# Designing a minibinder against an NAD(P)H-dependent oxidoreductase

The target is an NAD(P)H-dependent oxidoreductase from Gammaproteobacteria, possibly just one domain of it. The site centers on a helix near its C-terminus, flanked by loops and the chain's tail.

Target sequence: MADAVQRGAIRSGDGEVKVTSLFAAQAGPLDLIRSDAVIFATPENFGYLSGAMKDFLDRVFYPCQGRLEGMPYSVVIGAGNDGSGALKALRRIVRGLALHEVQEAIICQGRLEAETIERCEELGETMSAGLAMGVF

Starting binder, 86 residues: GLSLDEYVDRYGDPELARLMRQLFPNERDPRRLERNYERLKILARIMARQARREHPDASFEEIVRRALEDLIGFLDRLMEARARRQ

Backbone model:
């Protein structure tokens, strides 16, 4: 899922939008503070965020508090079930950081199908094209 | 017949031209205007594919109408995000 998002974002943002992909364990507060938008990609584990994503959000919450207001975000979730627990958990945390959800979340239940890959590419394309036009 | 992308390009154009005037009223560089118009077309095609997945029995005319509404909605959300960051 994350690779498809990155492909889409690079395609439509070429030359005007820098696209960086990081694993949650390797990312920190400056990666958010220095960004104009963020796309979260997480599995749903036991009805919740991955441990790595939760750890990332815990580490960045207070250092970023008050510094990310209005940052556009979008979400992709890979789940064995409906993914609603991970999505709800993510939204609750990022609302505390005043991030702004700008696209409908993508939840992939089960096997990753071609249509879902296309939707992930489109999500990345949409974010990057919006950024490139400078409407934010 | 026309592909969905081709249909969107042909029949979405008047509304995209209107959006360009609303979004970039003071832009004078024709190359930036052309690039941003191309980006609006990309977005309109994406929204149309999404609308067709959600409404597979709808006509292409209805799909284009929904796609333009979704595009405007996305742009509104981005502008809201920008306003909150200031």
């Amino acid at each position: 899922m994350a690779d498809a998002v990155q492909r889409g974002a690079i395609r439509s943002g070429d030359g005007e939008v820098k696209v960086t992909s990081l694993f949650a364990a390797q990312a920190g507060p400056l990666d958010l503070i220095r960004s104009d938008a963020v796309i979260f990609a997480t599995p749903e584990n036991f009805g919740y965020l991955s441990g790595a994503m939760k750890d990332f959000l815990d580490r960045v919450f207070y250092p970023c508090q008050g510094r990310l207001e209005g940052m556009p975000y979008s979400v992709v979730i890979g789940a064995g079930n409906d993914g609603s627990g991970a999505l709800k958990a993510l939204r609750r945390i990022v609302r505390g950081l005043a991030l702004h959800e700008v696209q409908e979340a993508i939840i992939c239940q089960g096997r990753l199908e071609a249509e879902t890959i296309e939707r992930c590419e489109e999500l990345g394309e949409t974010m990057s094209a919006g950024l490139a036009m400078g409407v934010f | 017949g026309l592909s969905l992308d081709e249909y969107v390009d042909r029949y979405g154009d008047p509304e995209l031209a209107r959006l360009m005037r609303q979004l970039f009223p003071n832009e004078r560089d024709p190359r930036r205007l052309e690039r941003n118009y191309e980006r609006l077309k990309i977005l309109a095609r994406i929204m149309a594919r999404q609308a067709r997945r959600e409404h597979p029995d709808a006509s292409f005319e209805e799909i284009v109408r929904r796609a333009l509404e979704d595009l405007i909605g996305f742009l509104d959300r981005l502008m809201e995000a920008r306003a909150r960051r200031q």

The target helix runs from an acidic stretch (E115, E118, E122, E125) to a more nonpolar one (A129, A132, M133), followed by the tail, G134 to F136. Nearby loops carry E16, G70, H100 and V102. The binder meets this surface mainly with its helices 2 and 3.

Every structure, gain, loss and tie described here is computed, not measured. Each candidate adds mutations to the running best binder and is compared with it.

## Candidate 1: R53→K, R84→K

This pair is predicted to weaken binding. In helix 2, R53 forms salt bridges with target E118 and E122 and lies against E115. Lysine keeps the charge but only the E118 bridge, perhaps because arginine's broad tip spans two carboxylates more easily. K84, in helix 3, gains contact with target G70 and a hydrogen bond to H100, yet the starting design remains the running best.

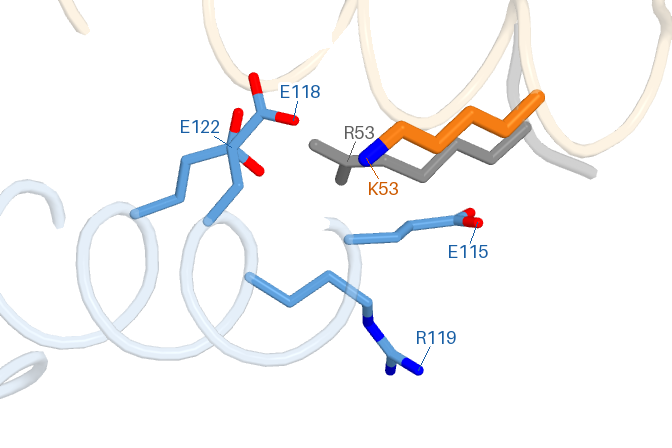
R53→K beside target E115, E118, R119 and E122, with the old side chain gray, the new one orange and target residues blue. These views use one predicted model apiece and draw its polar contacts as dashes; some don't hold up in repeat predictions, and the text doesn't count them.

## Candidate 2: L40→W, A81→G

By the model, this binder is much less likely to bind. W40, in helix 2, meets target M133 just as leucine does. In helix 3, G81 gives up alanine's packing against target P72 and H100. Glycine also tends to destabilize helices, though the bulky tryptophan may share the blame. Neither is kept.

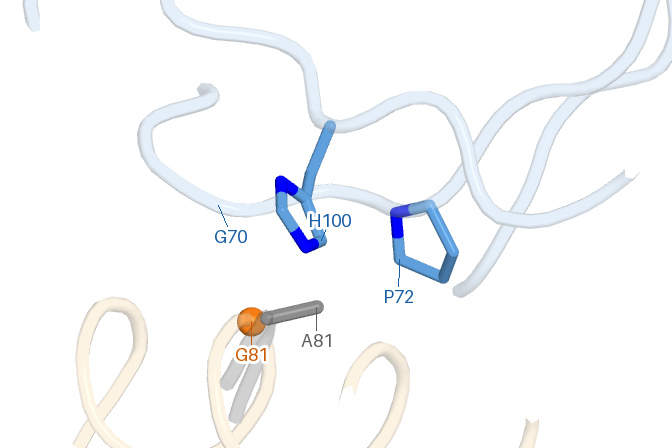
A81→G near target G70, P72 and H100.

## Candidate 3: R53→S, R77→H, A81→Y

These mutations are expected to hurt badly. Serine is short and uncharged, and both salt bridges at 53 vanish. In helix 3, H77 trades arginine's hydrogen bonds with target H100 and V102 for one to the G70 backbone, while Y81 spreads over target D36 and E69 through P72. The new loop contacts apparently cannot repay the losses, and the set is dropped.

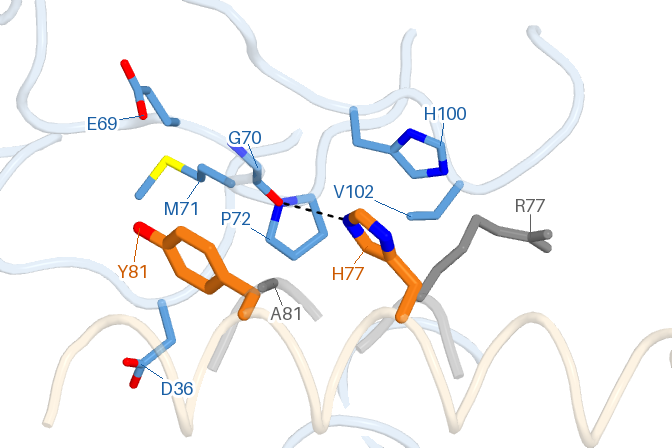
A81→Y and R77→H near target D36, E69 to P72, H100 and V102, with the old binder laid onto the new pose.

## Candidate 4: I42→L, Q50→W, L75→F

The model predicts weaker binding. In helix 2, L42 only grazes the target, while W50 gains packing and a hydrogen bond with target E122. F75, in helix 3, settles against target M133 and V135. However, binder L78 loses target G130 and binder A81 loses P72, so the larger rings may disturb the neighboring fit. The starting design stays.

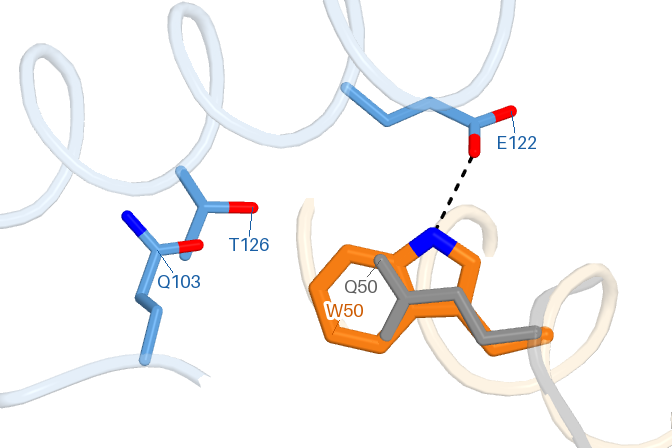
Q50→W among target Q103, E122 and T126.

## Candidate 5: L78→N, R82→Y

Together, these helix 3 mutations are predicted to strengthen binding. L78 makes nonpolar contacts with target P72, V102, G130 and V135. Asparagine keeps V102, picks up F136 and hydrogen-bonds to H100, suggesting that a small amide suits this partly polar spot. Y82 rests on target F136, as arginine does, and binder F74 and L75 gain contacts with the tail. The credit cannot be divided, and both mutations enter the running best.

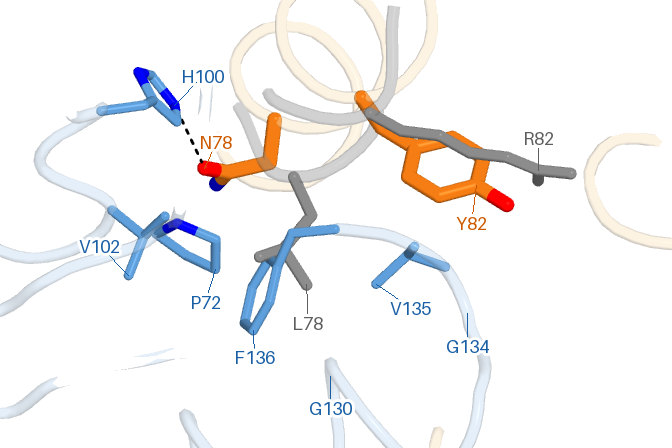
L78→N and R82→Y with target P72, H100, V102 and G134 to F136.

## Candidate 6: N36→G, A51→V, F74→M

A large drop in binding is predicted. G36 nearly loses asparagine's contact with target M133 and may loosen helix 2, where position 51 has no steady target contact before or after. In helix 3, F74 packs against target T126 and F136, but methionine holds only T126. Binder Y82 also loses F136, so a looser grip on the tail is a plausible cause. The set is discarded.

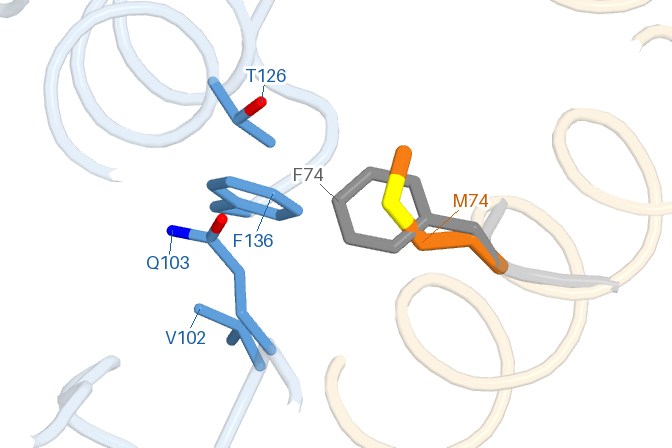
F74→M amid target V102, Q103, T126 and F136.

## Candidate 7: I42→L, Y82→K

This combination is expected to help. L42 now lies against target E125, which isoleucine does not steadily reach. K82 preserves the packing on target F136 and adds a hydrogen bond to the G134 backbone. Lysine plausibly suits the tail because its hydrocarbon stem can rest on a ring while its amine reaches a carbonyl. Binder N78 also gains a bond to the backbone of target V102. Both mutations are carried forward.

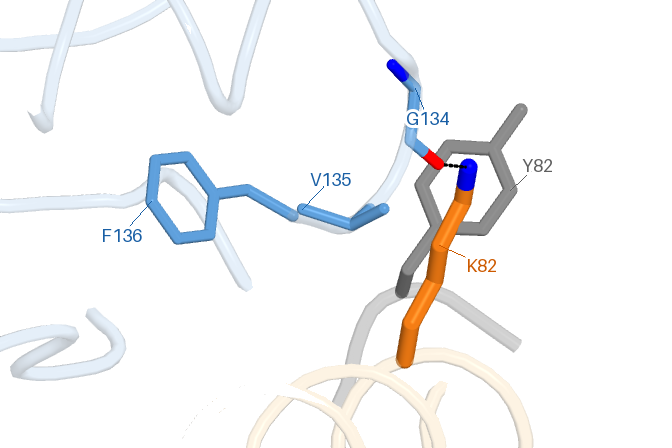
Y82→K next to target G134, V135 and F136.

## Candidate 8: L23→F, Q50→V, K82→T

Predicted binding weakens sharply. F23, in helix 1, has no steady target contact, and position 50 remains marginal. T82 hydrogen-bonds to the backbone of target V135 but loses lysine's hold on G134 and F136, perhaps for lack of reach. Binder N78's bond to target V102 goes too. The running best is unchanged.

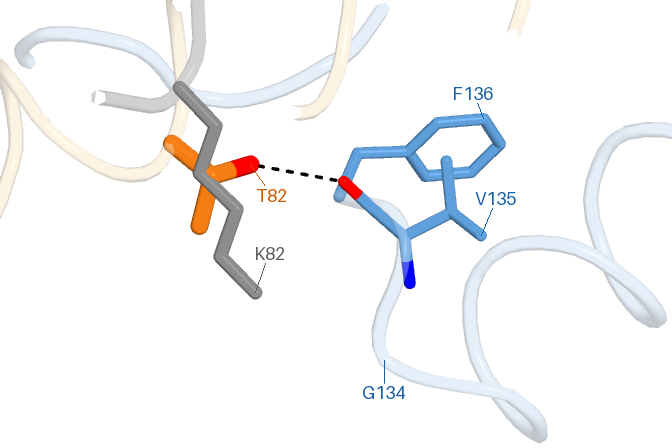
K82→T alongside target G134, V135 and F136.

## Candidate 9: R39→F, L42→I, L43→F

These helix 2 mutations make the binder far less likely to bind, by the model. F39 still covers target A129 and M133 but cannot replace arginine's salt bridge with E16. I42 keeps target E125, while F43 exchanges A129 for F136. Binder R53 also loses its bridge to target E118, hinting that the two rings shift the helix. None is retained.

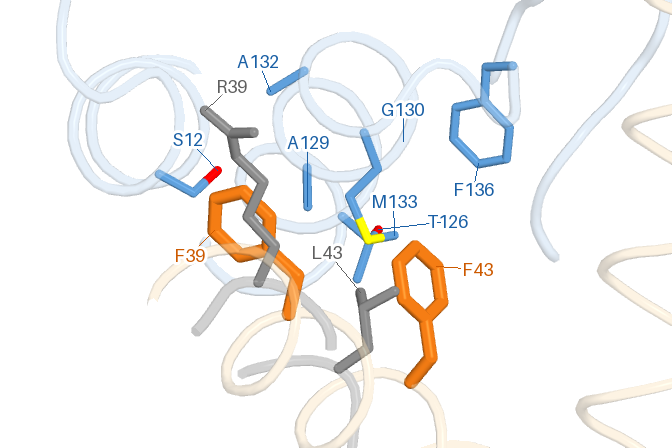
R39→F and L43→F facing target S12, T126, A129, M133 and F136.

## Candidate 10: L42→K, R53→V

The pair is expected to hurt considerably. Although lysine could in principle pair with target E125, K42 loses that contact and merely brushes target R11 and S12. V53, short and nonpolar, forfeits the bridges to target E118 and E122. Both positions let go of the acidic stretch, and the candidate is set aside.

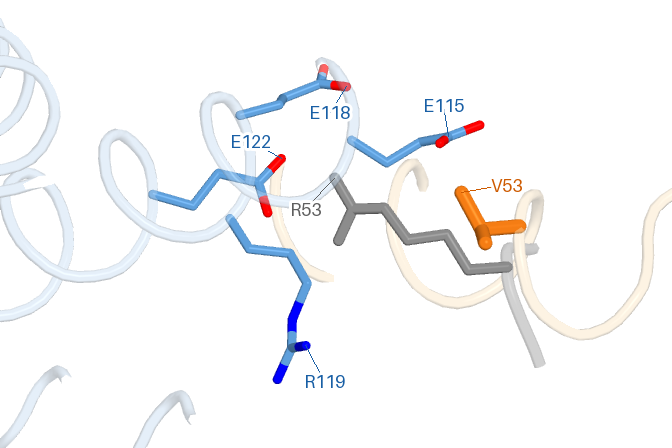
R53→V opposite target E115, E118, R119 and E122.

## Candidate 11: R53→V, M79→F

Much weaker binding is predicted here. V53 again makes no salt bridges and only skims target E115. In helix 3, M79 packs against target V135, whereas the stiffer phenylalanine hardly meets it. A second large loss with V53 points toward the missing arginine, although neither candidate isolates it. R53 and M79 stay.

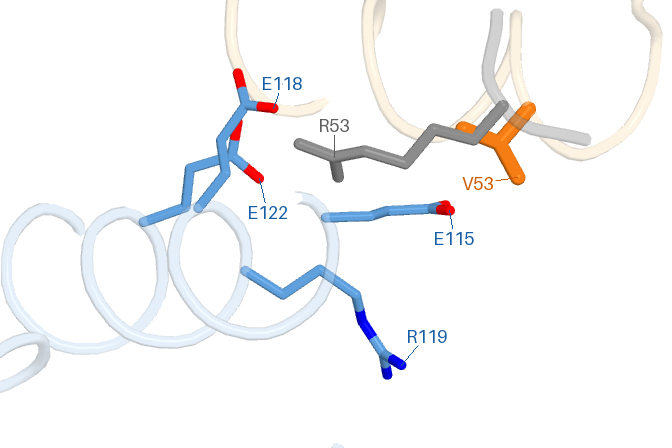
R53→V shown with target E115, E118, R119 and E122.

## Candidate 12: R65→A, K82→R

The model expects essentially no change in binding. Position 65, in helix 3, has no steady target contact with either side chain. R82 reproduces lysine's hydrogen bond to target G134 and its packing on F136, so either long, basic residue seems to serve. The running best keeps R65 and K82.

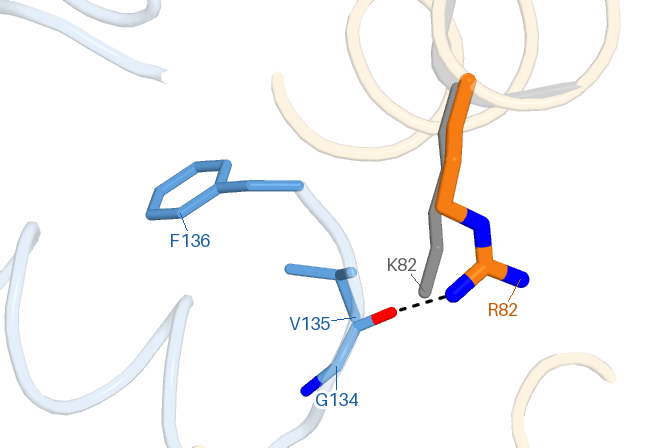
K82→R beside target G134, V135 and F136.

## Candidate 13: N36→V, F74→Y

These mutations are predicted to weaken binding greatly. V36 keeps the contact with target M133, and Y74 keeps T126 and F136. Y74 also hydrogen-bonds to the backbone of target V102, while binder N78 loses its own bond there, so the hydroxyl may just displace an existing partner. Valine also favors helices poorly, but the contacts do not fully explain so large a loss. Both are rejected.

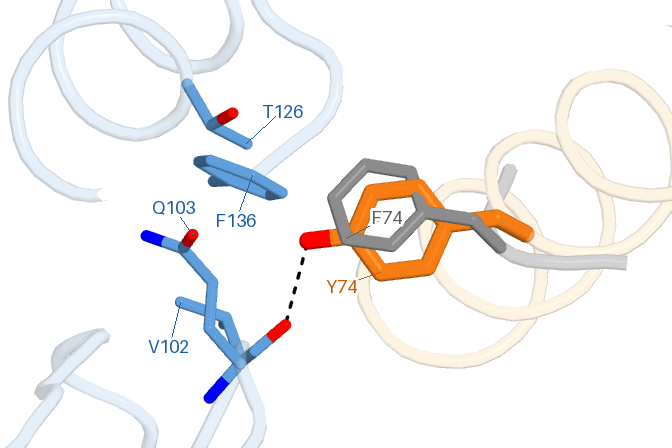
F74→Y among target V102, Q103, T126 and F136.

## Candidate 14: F24→Y, A51→V, R85→H

By the model, this binder is more likely to bind. In the loop after helix 1, F24 packs against target M133; tyrosine instead hydrogen-bonds to that residue's backbone, as its hydroxyl allows. V51 makes no steady target contact. At the end of helix 3, H85 stays against target G70 but gives up arginine's bonds to the G70 and F136 backbones, and binder K82 gains a bond to F136. The new bonds may explain the gain, though no mutation is tested alone. All three join the running best.

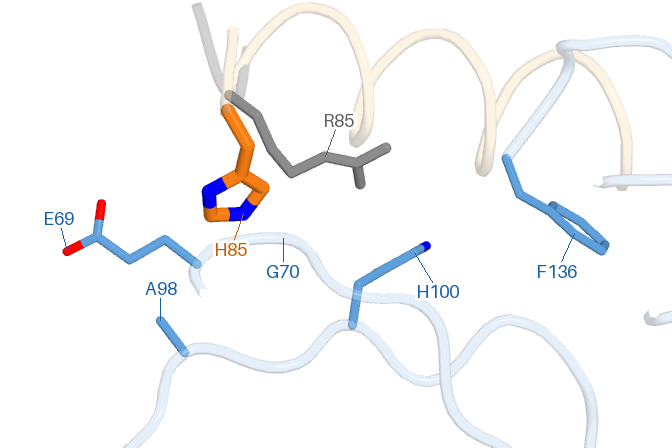
R85→H near target E69, G70, A98, H100 and F136.

## Candidate 15: F74→M, R77→Y

This helix 3 pair is expected to hurt. Y77 reaches target H100, where arginine by now has no steady contact. M74, however, keeps target F136 and loses T126, and binder L43 and K82 lose packing on target M133 and F136, respectively. Phenylalanine's rigid ring may organize this cluster better than a flexible chain. The pair is not adopted.

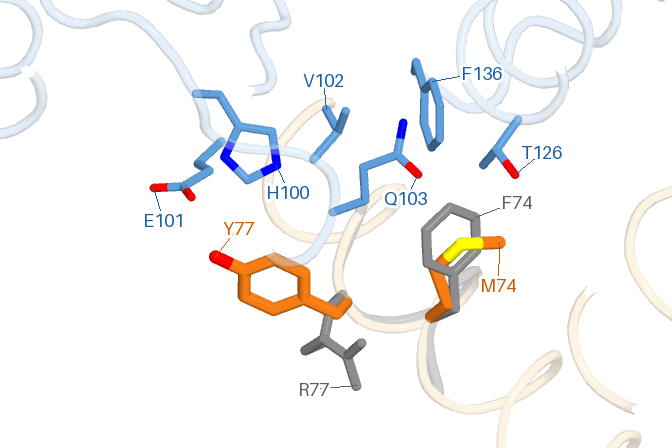
F74→M and R77→Y with target H100 to Q103, T126 and F136.

## Candidate 16: R35→S, L75→S, K82→R

The model rates this binder far less likely to bind and cannot place it reliably, so its contacts are unknown. The mutations remove R35's salt bridges from helix 2 to target D14 and E16, and L75's packing on target V135. Since K82→R is tolerated in candidate 12, the serines are the likelier cause. The running best stands.

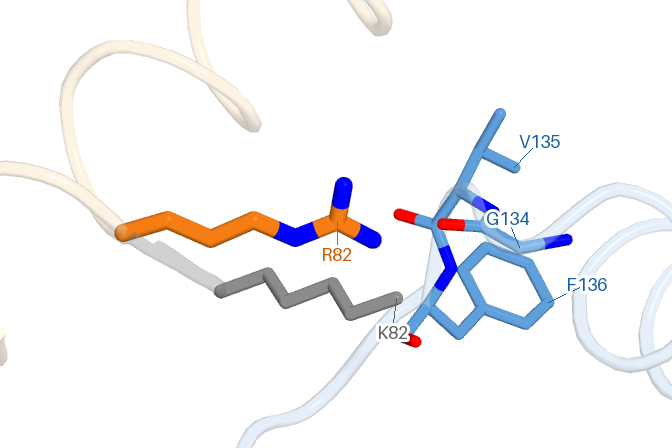
K82→R by target G134, V135 and F136, with the variant laid onto the earlier design's pose.

## Candidate 17: N36→L, L43→N, M79→F

Binding is predicted to weaken substantially. L36 maintains contact with target M133. L43 sits snugly on target T126, A129 and M133, but asparagine scarcely reaches them, and its amide is probably ill suited to this largely nonpolar patch. F79 loses target V135. All three are dropped.

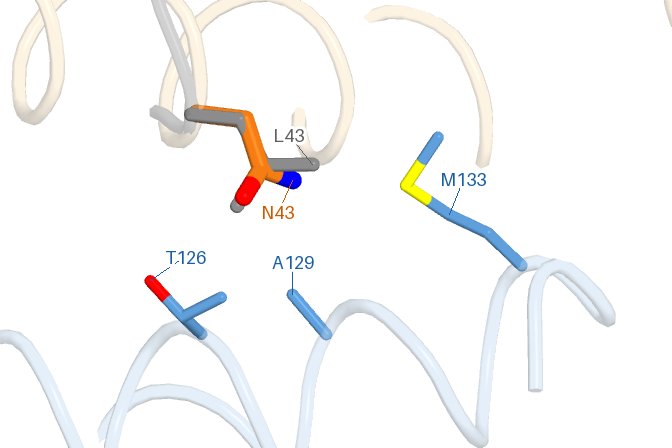
L43→N over target T126, A129 and M133.

## Candidate 18: F74→M, L75→I, K82→Q

These helix 3 mutations are expected to hurt. M74 retains target T126 and F136 this time, and Q82 matches lysine's backbone bonds and packing at the tail, though without its charge. I75 largely withdraws from target V135, binder L43 loses target M133, and binder N78 loses its bond to target V102. A subtly poorer fit may be responsible, and the set is not kept.

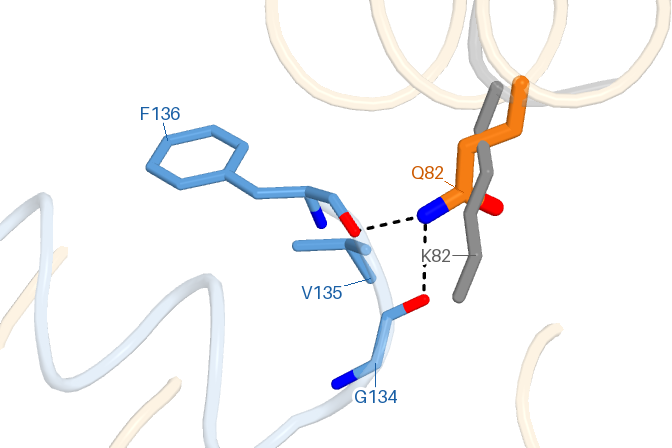
K82→Q against target G134, V135 and F136.

## Candidate 19: R39→M, M79→I

The model makes this binder less likely to bind. M39 preserves the packing on target A129 and M133 but loses A132 and the salt bridge to E16. I79 still touches target V135. As with F39, a purely nonpolar side chain seems to do only part of arginine's job. The running best is unchanged.

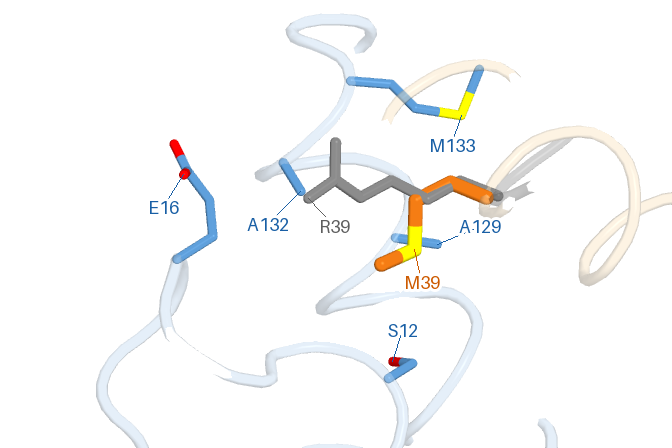
R39→M near target S12, E16, A129, A132 and M133.

## The resulting design

The best design overall is candidate 14: GLSLDEYVDRYGDPELARLMRQLYPNERDPRRLERNYERLKLLARIMARQVRREHPDASFEEIVRRALEDLIGFLDRNMEAKARHQ

It differs from the start by F24→Y, I42→L, A51→V, L78→N, R82→K and R85→H. It is predicted to bind far better, and its modelled interface is confident.

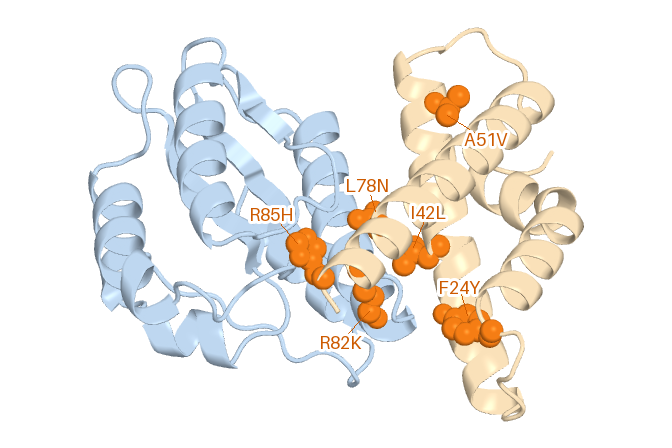
The whole final complex, with the target pale blue, the binder pale orange and the side chains that differ from the start as orange spheres.

## What this target wants from a binder

Because mutations come in groups, these preferences are inferences. The predictions favor arginines along binder helix 2, facing the target's acids: R35 with D14 and E16, R39 with E16, R49 with E122, and R53 with E118 and E122. Every candidate replacing R35, R39 or R53 fares worse, even with lysine at 53.

Between those charges, they favor nonpolar packing. Binder L40 and L43 cover the target helix around M133, L42 and I46 lie along E125 and E122, F74 spans T126 and F136, and L75 and M79 hold V135.

At the edges, they favor well-placed hydrogen bonds: binder Y24 to the target's M133 backbone, N78 to H100 and the V102 backbone, and a long, basic residue at 82 to the tail's backbone.

The predictions argue against glycine in the interface helices, small polar residues at 43 or 75, replacing F74, and larger rings at 40, 43, 75 or 79. New contacts offer little when they come at the cost of the existing salt bridges and packing.